The binder covers a surface of the cyanobacterial Photosystem I reaction center subunit IV made of short strands and neighbouring loops, where hydrophobic side chains lie among polar and charged ones.

Target: MAIQRGAKVRVLRKESYWYRDVGTVAAVDTSGILYPVIVRFDKINYYNINTNNFREDELEVVEEPKPKAKASS

Starting antibody Fv: VH: EVQLLESGPELVRLGASVKVSCKASGYTFTFHLIYWVKQSHGKSLEWIGYIFPVDGETSYNQKFKGKATLTVDKSSSTAFMHLNSLTSEDSAVYYCARASQGPGGYIIFDYWGQGTSVTVSS VL: DIVMTQAAPSVPVTPGESVSISCRSSKSLVDSNGYSPLYWFLQRPGQSPQLLIYRVSTRASGVPDRFSGSGSGTAFTLRISKVEAEDVGVYYCMQVLDGQYTFGGGTKLDVK

Here is the predicted structure of the unmutated complex.
């Protein structure tokens, strides 16, 4: 099973502002685009943005999505 | 081809509201940020804010908090900017722009709408 | 807030000549990766802005190599070699550091 929405992932892309930070998968596109995994982070970058798009091989799953999502930030 | 088509010119009364649309085509709408930029006649550009269509999350320039509200309709691939309580200082051309992110998170403003002229009359 | 200053409101130029447009920031522009988040845009008469340069010196897709950017710290320059008639318009610098986007006042390239 590929990376799923709601999973916690660590960023392995060295040039990323969020390198080694953990974010939450916000969406996964299945149409075959190059960077199908959107990850959202708690902190914003210097561009005032808290997301980026990744390949699956640029991410390490550290927590699978829970069956019942928590109502929290 | 990527295109952003904005709504036509608006002539509105002082104190009224206006909603500008930005219809996107030629790409996956939910995967790119939409920025909004104001250009008053004879003046430079000002950043208003952005919206990420994937989940509707917004970020605003502090100057435009309370003035502008950014929304999207995913089913029509359209972004909207609502301006309330219009004054003569809101008369401007308003642009939407698509942004792409590079690997490090830097932003590339690669496609722009044609601009929507808003004229506030007393 | 970081103020971006383009001291020259316009610059006259003859087609075929080269020109430089200056931009200064009120604060040193260095992001966490050591890059300066400085942009250049062109707005041709009656058109929307067009991205020319990002990260000081990287040309956007489709931008001719007669456009080049340079600078560091607080001082930045856009150079246009062999100016063409289509280069007429207003050139804006912009910065984004600490989540704030601010534009310079613009420099009109007046092609004679």
């Amino acid at each position: 099973m590929a990376i799923q929405r709601g999973a916690k992932v660590r960023v392995l892309r060295k040039e990323s502002y969020w390198y080694r930070d953990v974010g939450t998968v916000a969406a996964v596109d299945t149409s075959g685009i190059l960077y199908p995994v959107i990850v959202r982070f708690d902190k914003i970058n210097y561009y005032n943005i808290n997301t980026n798009n990744f390949r699956e091989d640029e991410l390490e799953v550290v927590e699978e999505p829970k069956p019942k999502a928590k109502a929290s930030s | 081809e990527v295109q952003l088509l904005e709504s036509g010119p608006e002539l509105v009364r002082l104190g009224a509201s206006v909603k500008v649309s930005c219809k996107a085509s030629g790409y996956t709408f939910t995967f790119h940020l939409i920025y909004w930029v104001k250009q008053s006649h004879g003046k430079s550009l000002e950043w208003i804010g952005y919206i990420f269509p994937v989940d509707g999350e917004t970020s605003y320039n502090q100057k435009f908090k309370g003035k502008a509200t950014l929304t999207v309709d995913k089913s029509s691939s359209t972004a909207f900017m609502h301006l309330n309580s219009l004054t003569s200082e809101d008369s401007a051309v308003y642009y939407c722009a698509r942004a792409s992110q590079g690997p490090g998170g830097y932003i590339i403003f690669d496609y722009w709408g044609q601009g929507t002229s808003v004229t506030v009359s007393s | 807030d970081i103020v971006m200053t383009q001291a020259a409101p316009s610059v006259p130029v003859t087609p075929g000549e080269s020109v430089s447009i200056s931009c200064r920031s009120s604060k040193s522009l260095v992001d966490s990766n050591g890059y300066s988040p400085l942009y250049w845009f062109l707005q041709r008469p009656g058109q929307s802005p067009q991205l020319l340069i990002y990260r000081v010196s990287t040309r956007a897709s489709g931008v001719p190599d007669r456009f080049s950017g340079s600078g560091s710290g607080t001082a930045f320059t856009l150079r246009i070699s062999k100016v063409e008639a289509e280069d007429v318009g207003v050139y804006y610098c912009m910065q984004v550091l600490d989540g704030q986007y601010t534009f310079g006042g613009g420099t009109k390239l007046d092609v004679k």

Numbering is sequential along each chain. Antibody residues are marked heavy-chain or light-chain, and all others belong to the target. Every structure and outcome here is computed, with the predicted interface scored and nothing measured.

Problem: What do light-chain V96Q and G99L, both in CDR-L3, do to the starting design?

Solution: The candidate scores below it. Light-chain Val96 rests against Tyr47, and light-chain Gly99 forms a backbone hydrogen bond with Tyr46. The new binding arrangement is uncertain, so neither edit can be singled out.

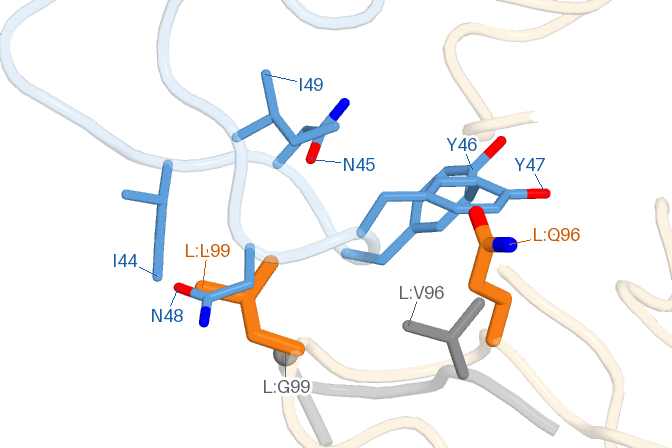
Light-chain V96Q and G99L laid onto the earlier pose near Tyr46 and Tyr47, with old side chains gray, new ones orange and target residues blue. Dashes in these pictures mark polar contacts in a single prediction; the description keeps to bonds found in a majority of the models.

Problem: How does light-chain Y101R fare?

Solution: The modelled interaction gets weaker. The original CDR-L3 tyrosine hydrogen-bonds to the backbone of Tyr47. Arginine cannot be placed reliably, but a flexible, charged side chain may be a poor substitute for a ring holding its hydroxyl in position.

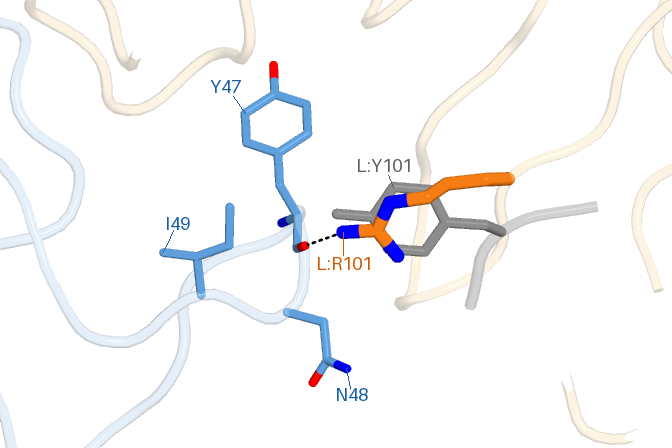
Light-chain Y101R near Tyr47, Asn48 and Ile49.

Problem: What follows from heavy-chain F31M and G104S?

Solution: This candidate scores above the start and becomes the best design so far. In CDR-H1, methionine keeps phenylalanine's contacts with Asp29, Ile33, Pro36 and Ile38, giving up Ala27 and Val28. In CDR-H3, where glycine only grazed the target, serine forms a backbone hydrogen bond with Tyr17. Serine may steady the loop, though either edit could be responsible.

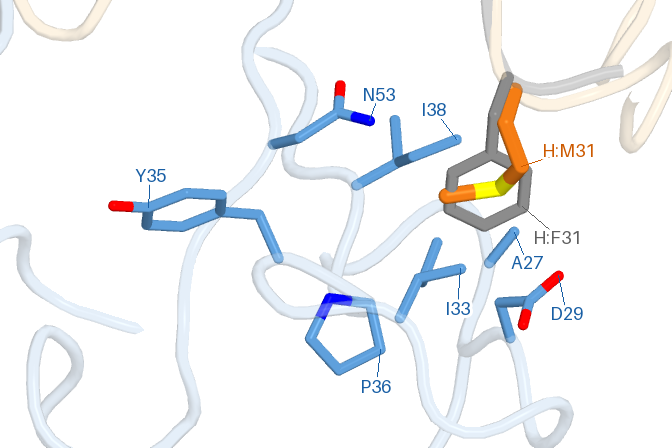
Heavy-chain F31M beside Asp29, Ile33, Pro36 and Ile38.

Problem: What if heavy-chain S104G accompanies light-chain Y101H?

Solution: The candidate scores far below the best design so far. The edits replace residues bonded to the backbones of Tyr17 and Tyr47, respectively. With no dependable model of the result, it is unclear which matters more.

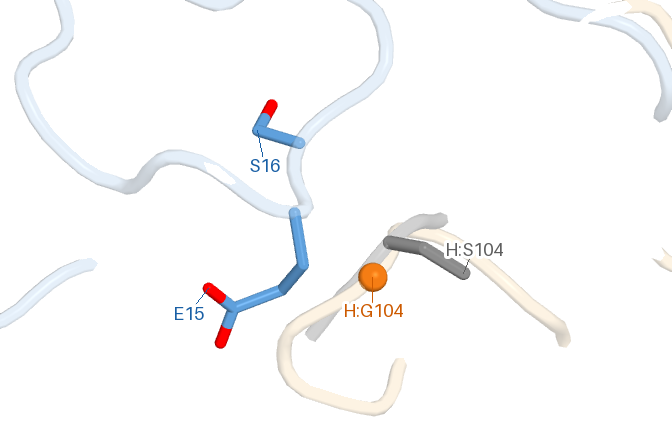
Heavy-chain S104G near Glu15 and Ser16.

Problem: What does light-chain N33F do in CDR-L1?

Solution: The score stays about level, and the edit is left out. Asparagine has no consistent contact, while phenylalanine lies against Glu15, Ser16 and Tyr17. Covering this largely polar edge with a hydrophobic ring apparently brings little.

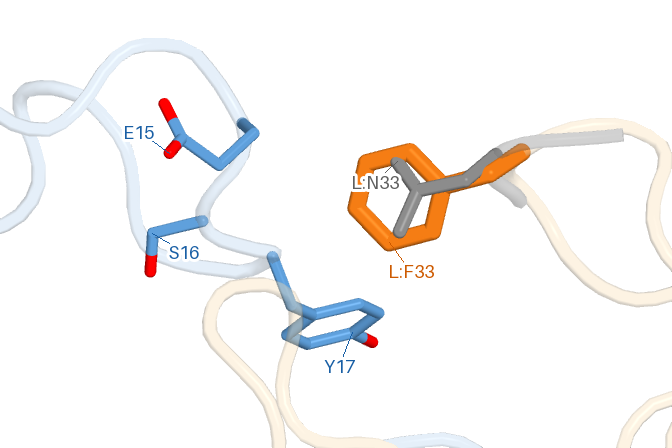
Light-chain N33F beside Glu15, Ser16 and Tyr17.

Problem: How do heavy-chain P103D and light-chain D31M fare together?

Solution: The modelled interaction gets much weaker. The CDR-H3 proline touches Arg13 and Glu15, bonding to Arg13 through its backbone, and the CDR-L1 aspartate meets Tyr46. Losing proline's rigidity or placing an acid near Glu15 could hurt, but the candidate's geometry is too uncertain to say.

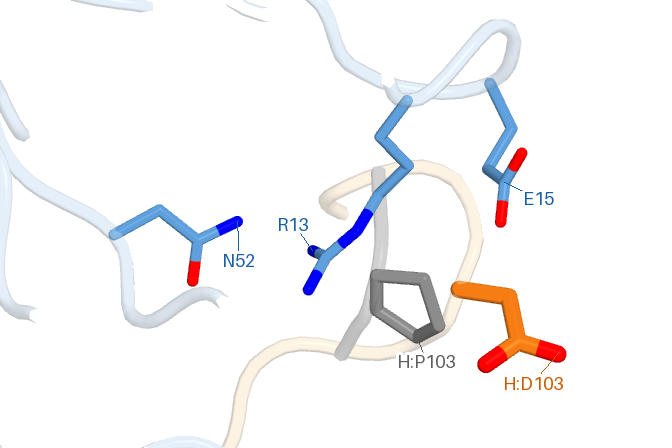
Heavy-chain P103D near Arg13, Glu15 and Asn52.

Problem: What about heavy-chain G105I with light-chain G99Q?

Solution: The pair scores far below the best design so far. The glycines make backbone hydrogen bonds to Asn45 and Tyr46, respectively. Side chains could crowd these close approaches, although no trustworthy arrangement emerges to show it.

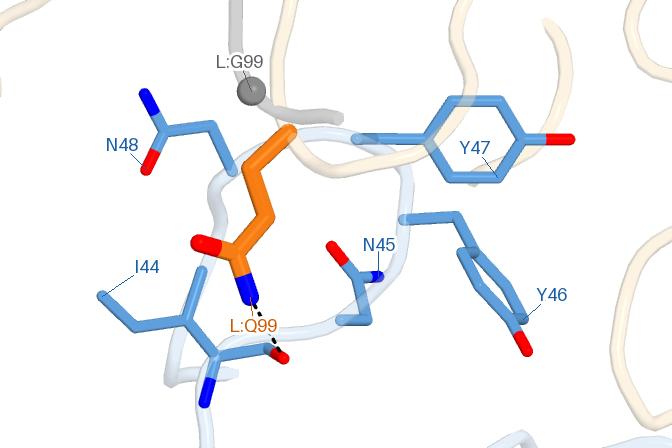
Light-chain G99Q near Asn45, Tyr46 and Tyr47.

Problem: What is the effect of heavy-chain V54F in CDR-H2?

Solution: The modelled interaction weakens sharply. Valine sits against Ile38, whereas the phenylalanine candidate has no clear binding position. Both are hydrophobic, so size or shape is the likely obstacle.

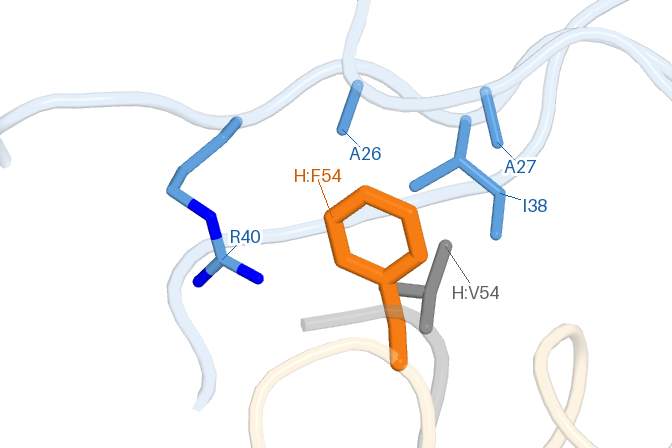
Heavy-chain V54F near Ala27, Ile38 and Arg40.

Problem: Where do heavy-chain Q101G and S104P lead?

Solution: They score far below the best design so far. Glutamine touches Asn52 and bonds to the backbone of Thr51, while serine bonds to Tyr17. Glycine removes a side chain and proline a backbone hydrogen donor, so either could unsettle CDR-H3, but the new contacts are unresolved.

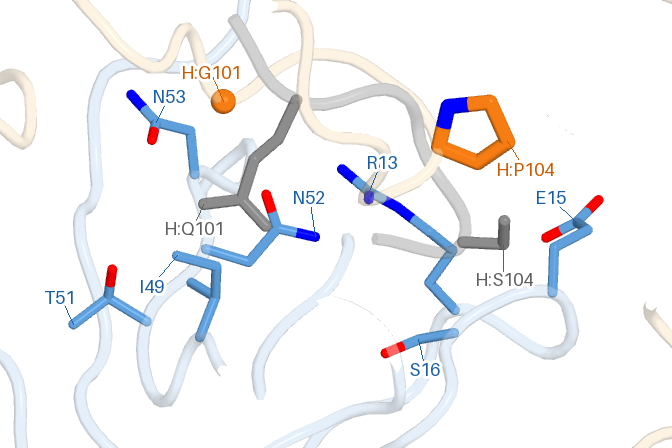
Heavy-chain Q101G and S104P near Glu15, Ser16, Thr51 and Asn52.

Problem: What happens with heavy-chain M31F and F52Y?

Solution: The modelled interaction is weaker. The restored phenylalanine regains Ala27, and the CDR-H2 tyrosine keeps Ile38 and Thr51 while adding a hydrogen bond to Asn53. However, heavy-chain Ser104 trades its Tyr17 bond for contact with Glu15, which may outweigh those local gains.

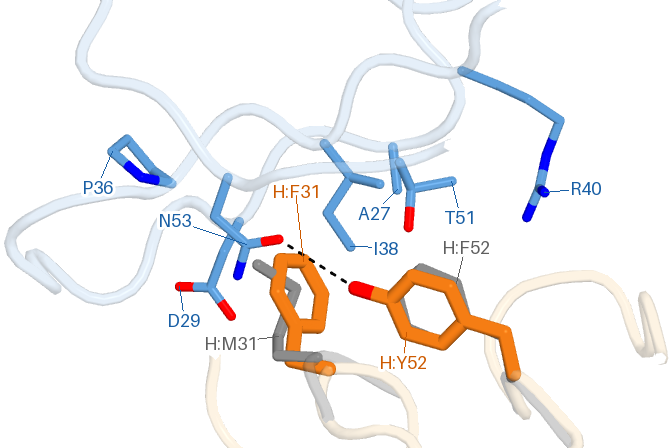
Heavy-chain M31F and F52Y near Ala27, Ile38, Thr51 and Asn53.

Problem: How do light-chain N33E and L97F compare?

Solution: Together they score above the best design so far, and both are carried forward. Glutamate brushes Glu15, where asparagine had no consistent partner, and phenylalanine touches Tyr46 more lightly than leucine did. These contacts do not explain the gain.

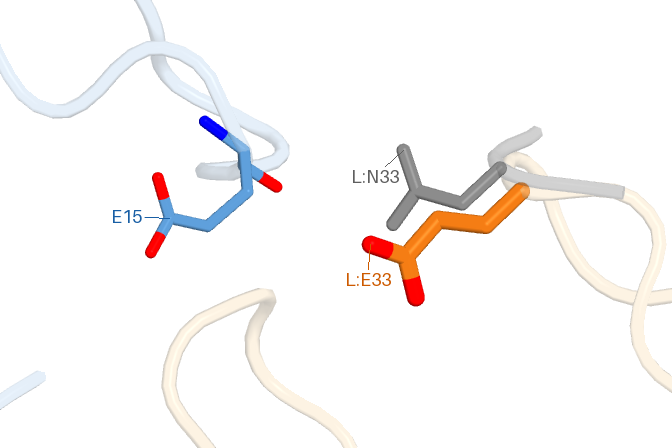
Light-chain N33E near Glu15.

Problem: What comes of light-chain S32G?

Solution: The modelled interaction is essentially unchanged, so serine stays. A faint contact with Tyr17 gives way to a faint one with Tyr46, suggesting that this CDR-L1 position contributes little at this stage.

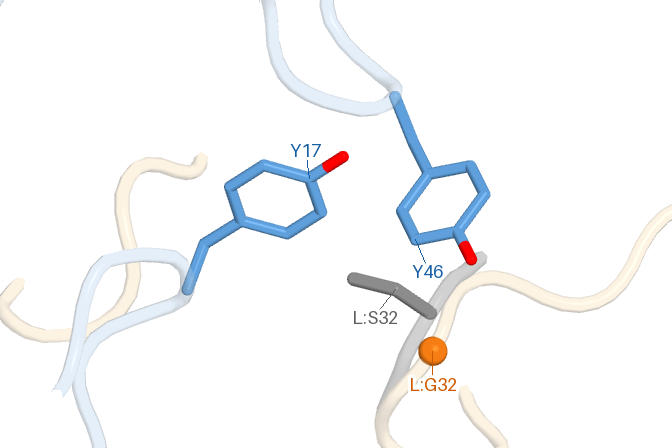
Light-chain S32G near Tyr17 and Tyr46.

Problem: And light-chain Y39L?

Solution: It scores far below the best design so far. The CDR-L1 tyrosine leans on Tyr47, but the shorter leucine makes no lasting contact. A new backbone bond between light-chain Asp98 and Tyr46 apparently cannot compensate for the lost aromatic partner.

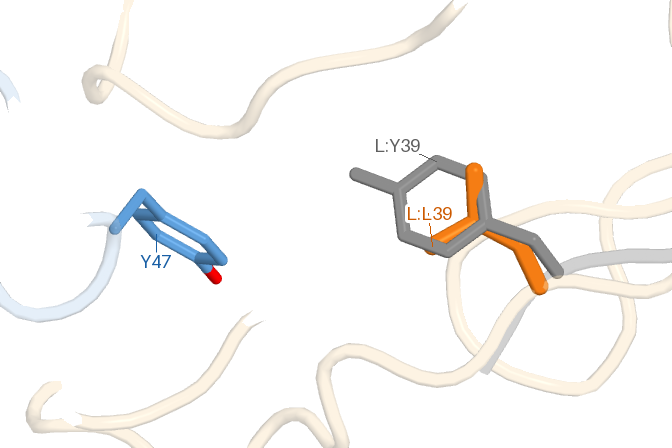
Light-chain Y39L near Tyr47.

Problem: What do heavy-chain D55I and G105L do?

Solution: The modelled interaction becomes much weaker. Isoleucine gives up the CDR-H2 salt bridge to Arg40 and only skims the target. Leucine contacts Tyr17, Asn45, Tyr46 and Tyr47, but glycine's bond to Asn45 disappears, as do CDR-H3 backbone bonds to Asn52 and Tyr17. Both edits plausibly contribute.

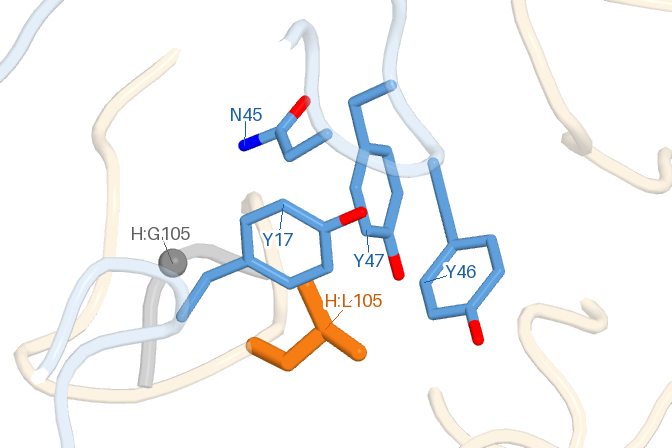
Heavy-chain G105L near Tyr17, Asn45, Tyr46 and Tyr47, with the old binder laid onto the new pose.

Problem: How does heavy-chain G105W fare alone?

Solution: It too scores far below the best design so far. Tryptophan reaches Ser16, Tyr17, Tyr46 and Tyr47, and new hydrogen bonds form elsewhere, yet the same backbone bonds to Asn45, Asn52 and Tyr17 vanish. Bulk here probably displaces the loop, which would also fit the isoleucine and leucine candidates.

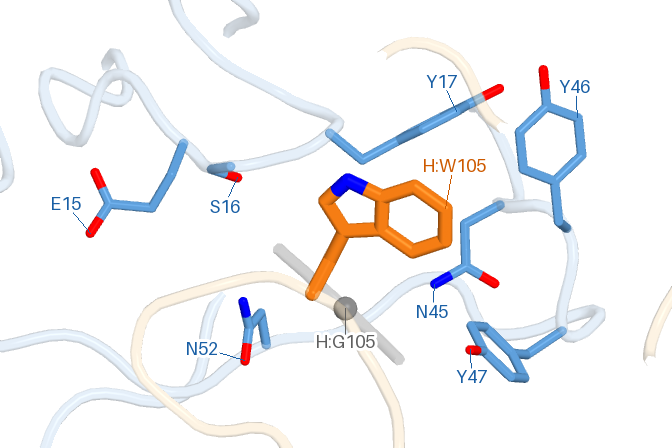
Heavy-chain G105W among Ser16, Tyr17, Tyr46 and Tyr47.

Problem: What does heavy-chain L33Y change in CDR-H1?

Solution: The modelled interaction gets stronger, and the edit is kept. Tyrosine preserves leucine's contact with Ile49 and adds a hydrogen bond to Thr51, while heavy-chain Gln101 also settles against Ile49. A ring tipped with a hydroxyl seems to suit these adjacent hydrophobic and polar residues.

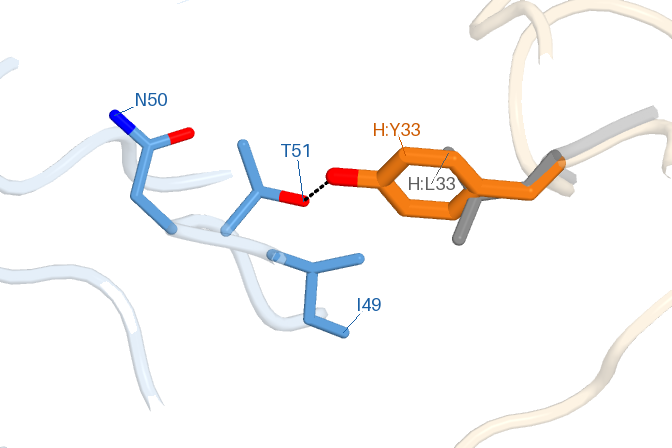
Heavy-chain L33Y beside Ile49, Asn50 and Thr51.

Problem: What results from heavy-chain E57Q in CDR-H2?

Solution: The candidate scores above the best design so far and replaces it. Glutamine still lies against Arg40, exchanging the salt bridge for hydrogen bonds to Arg40 and Asn50, and light-chain Ser32 now meets Tyr46. Since heavy-chain Asp55 already pairs with Arg40, a neutral amide that both donates and accepts hydrogen bonds may serve better than a second acid.

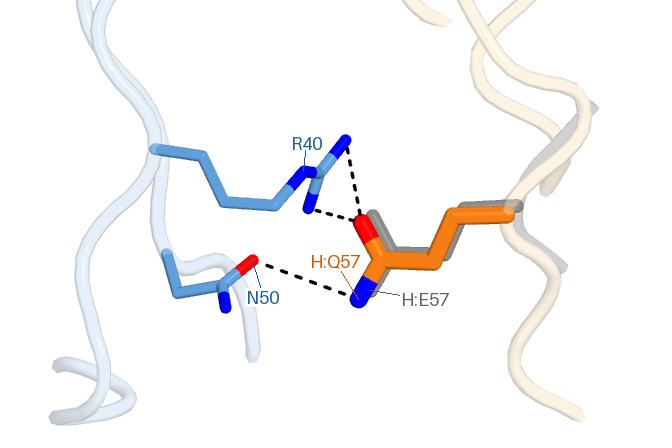
Heavy-chain E57Q beside Arg40 and Asn50.

This last candidate is the best overall and scores far above the start, with a confidently predicted interface. It carries heavy-chain F31M, L33Y, E57Q and G104S, plus light-chain N33E and L97F.

Final design: VH: EVQLLESGPELVRLGASVKVSCKASGYTFTMHYIYWVKQSHGKSLEWIGYIFPVDGQTSYNQKFKGKATLTVDKSSSTAFMHLNSLTSEDSAVYYCARASQGPSGYIIFDYWGQGTSVTVSS VL: DIVMTQAAPSVPVTPGESVSISCRSSKSLVDSEGYSPLYWFLQRPGQSPQLLIYRVSTRASGVPDRFSGSGSGTAFTLRISKVEAEDVGVYYCMQVFDGQYTFGGGTKLDVK

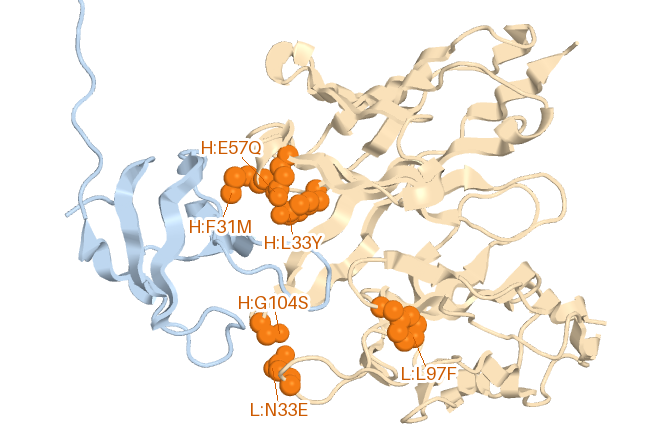
The final complex, with the target pale blue, the binder pale orange and side chains that differ from the start as orange spheres.

The predictions favor surrounding Tyr46, Tyr47 and Ile49 with aromatic and hydrophobic side chains, notably light-chain Tyr39 and heavy-chain Tyr33, with light-chain Tyr101 bonding to the backbone alongside. Around Ile38, the favored design has methionine at heavy-chain 31, phenylalanine at heavy-chain 52 and a compact valine at heavy-chain 54. At Arg40, the predictions prefer one acid and one amide, heavy-chain Asp55 and Gln57.

They also favor a close-fitting CDR-H3, with heavy-chain Pro103, Ser104 and Gly105 making backbone bonds to Arg13, Asn52, Tyr17 and Asn45. They argue against bulk at heavy-chain 54 or 105, replacing the light-chain tyrosines beside Tyr47, and gaining side-chain contact at the expense of those backbone bonds.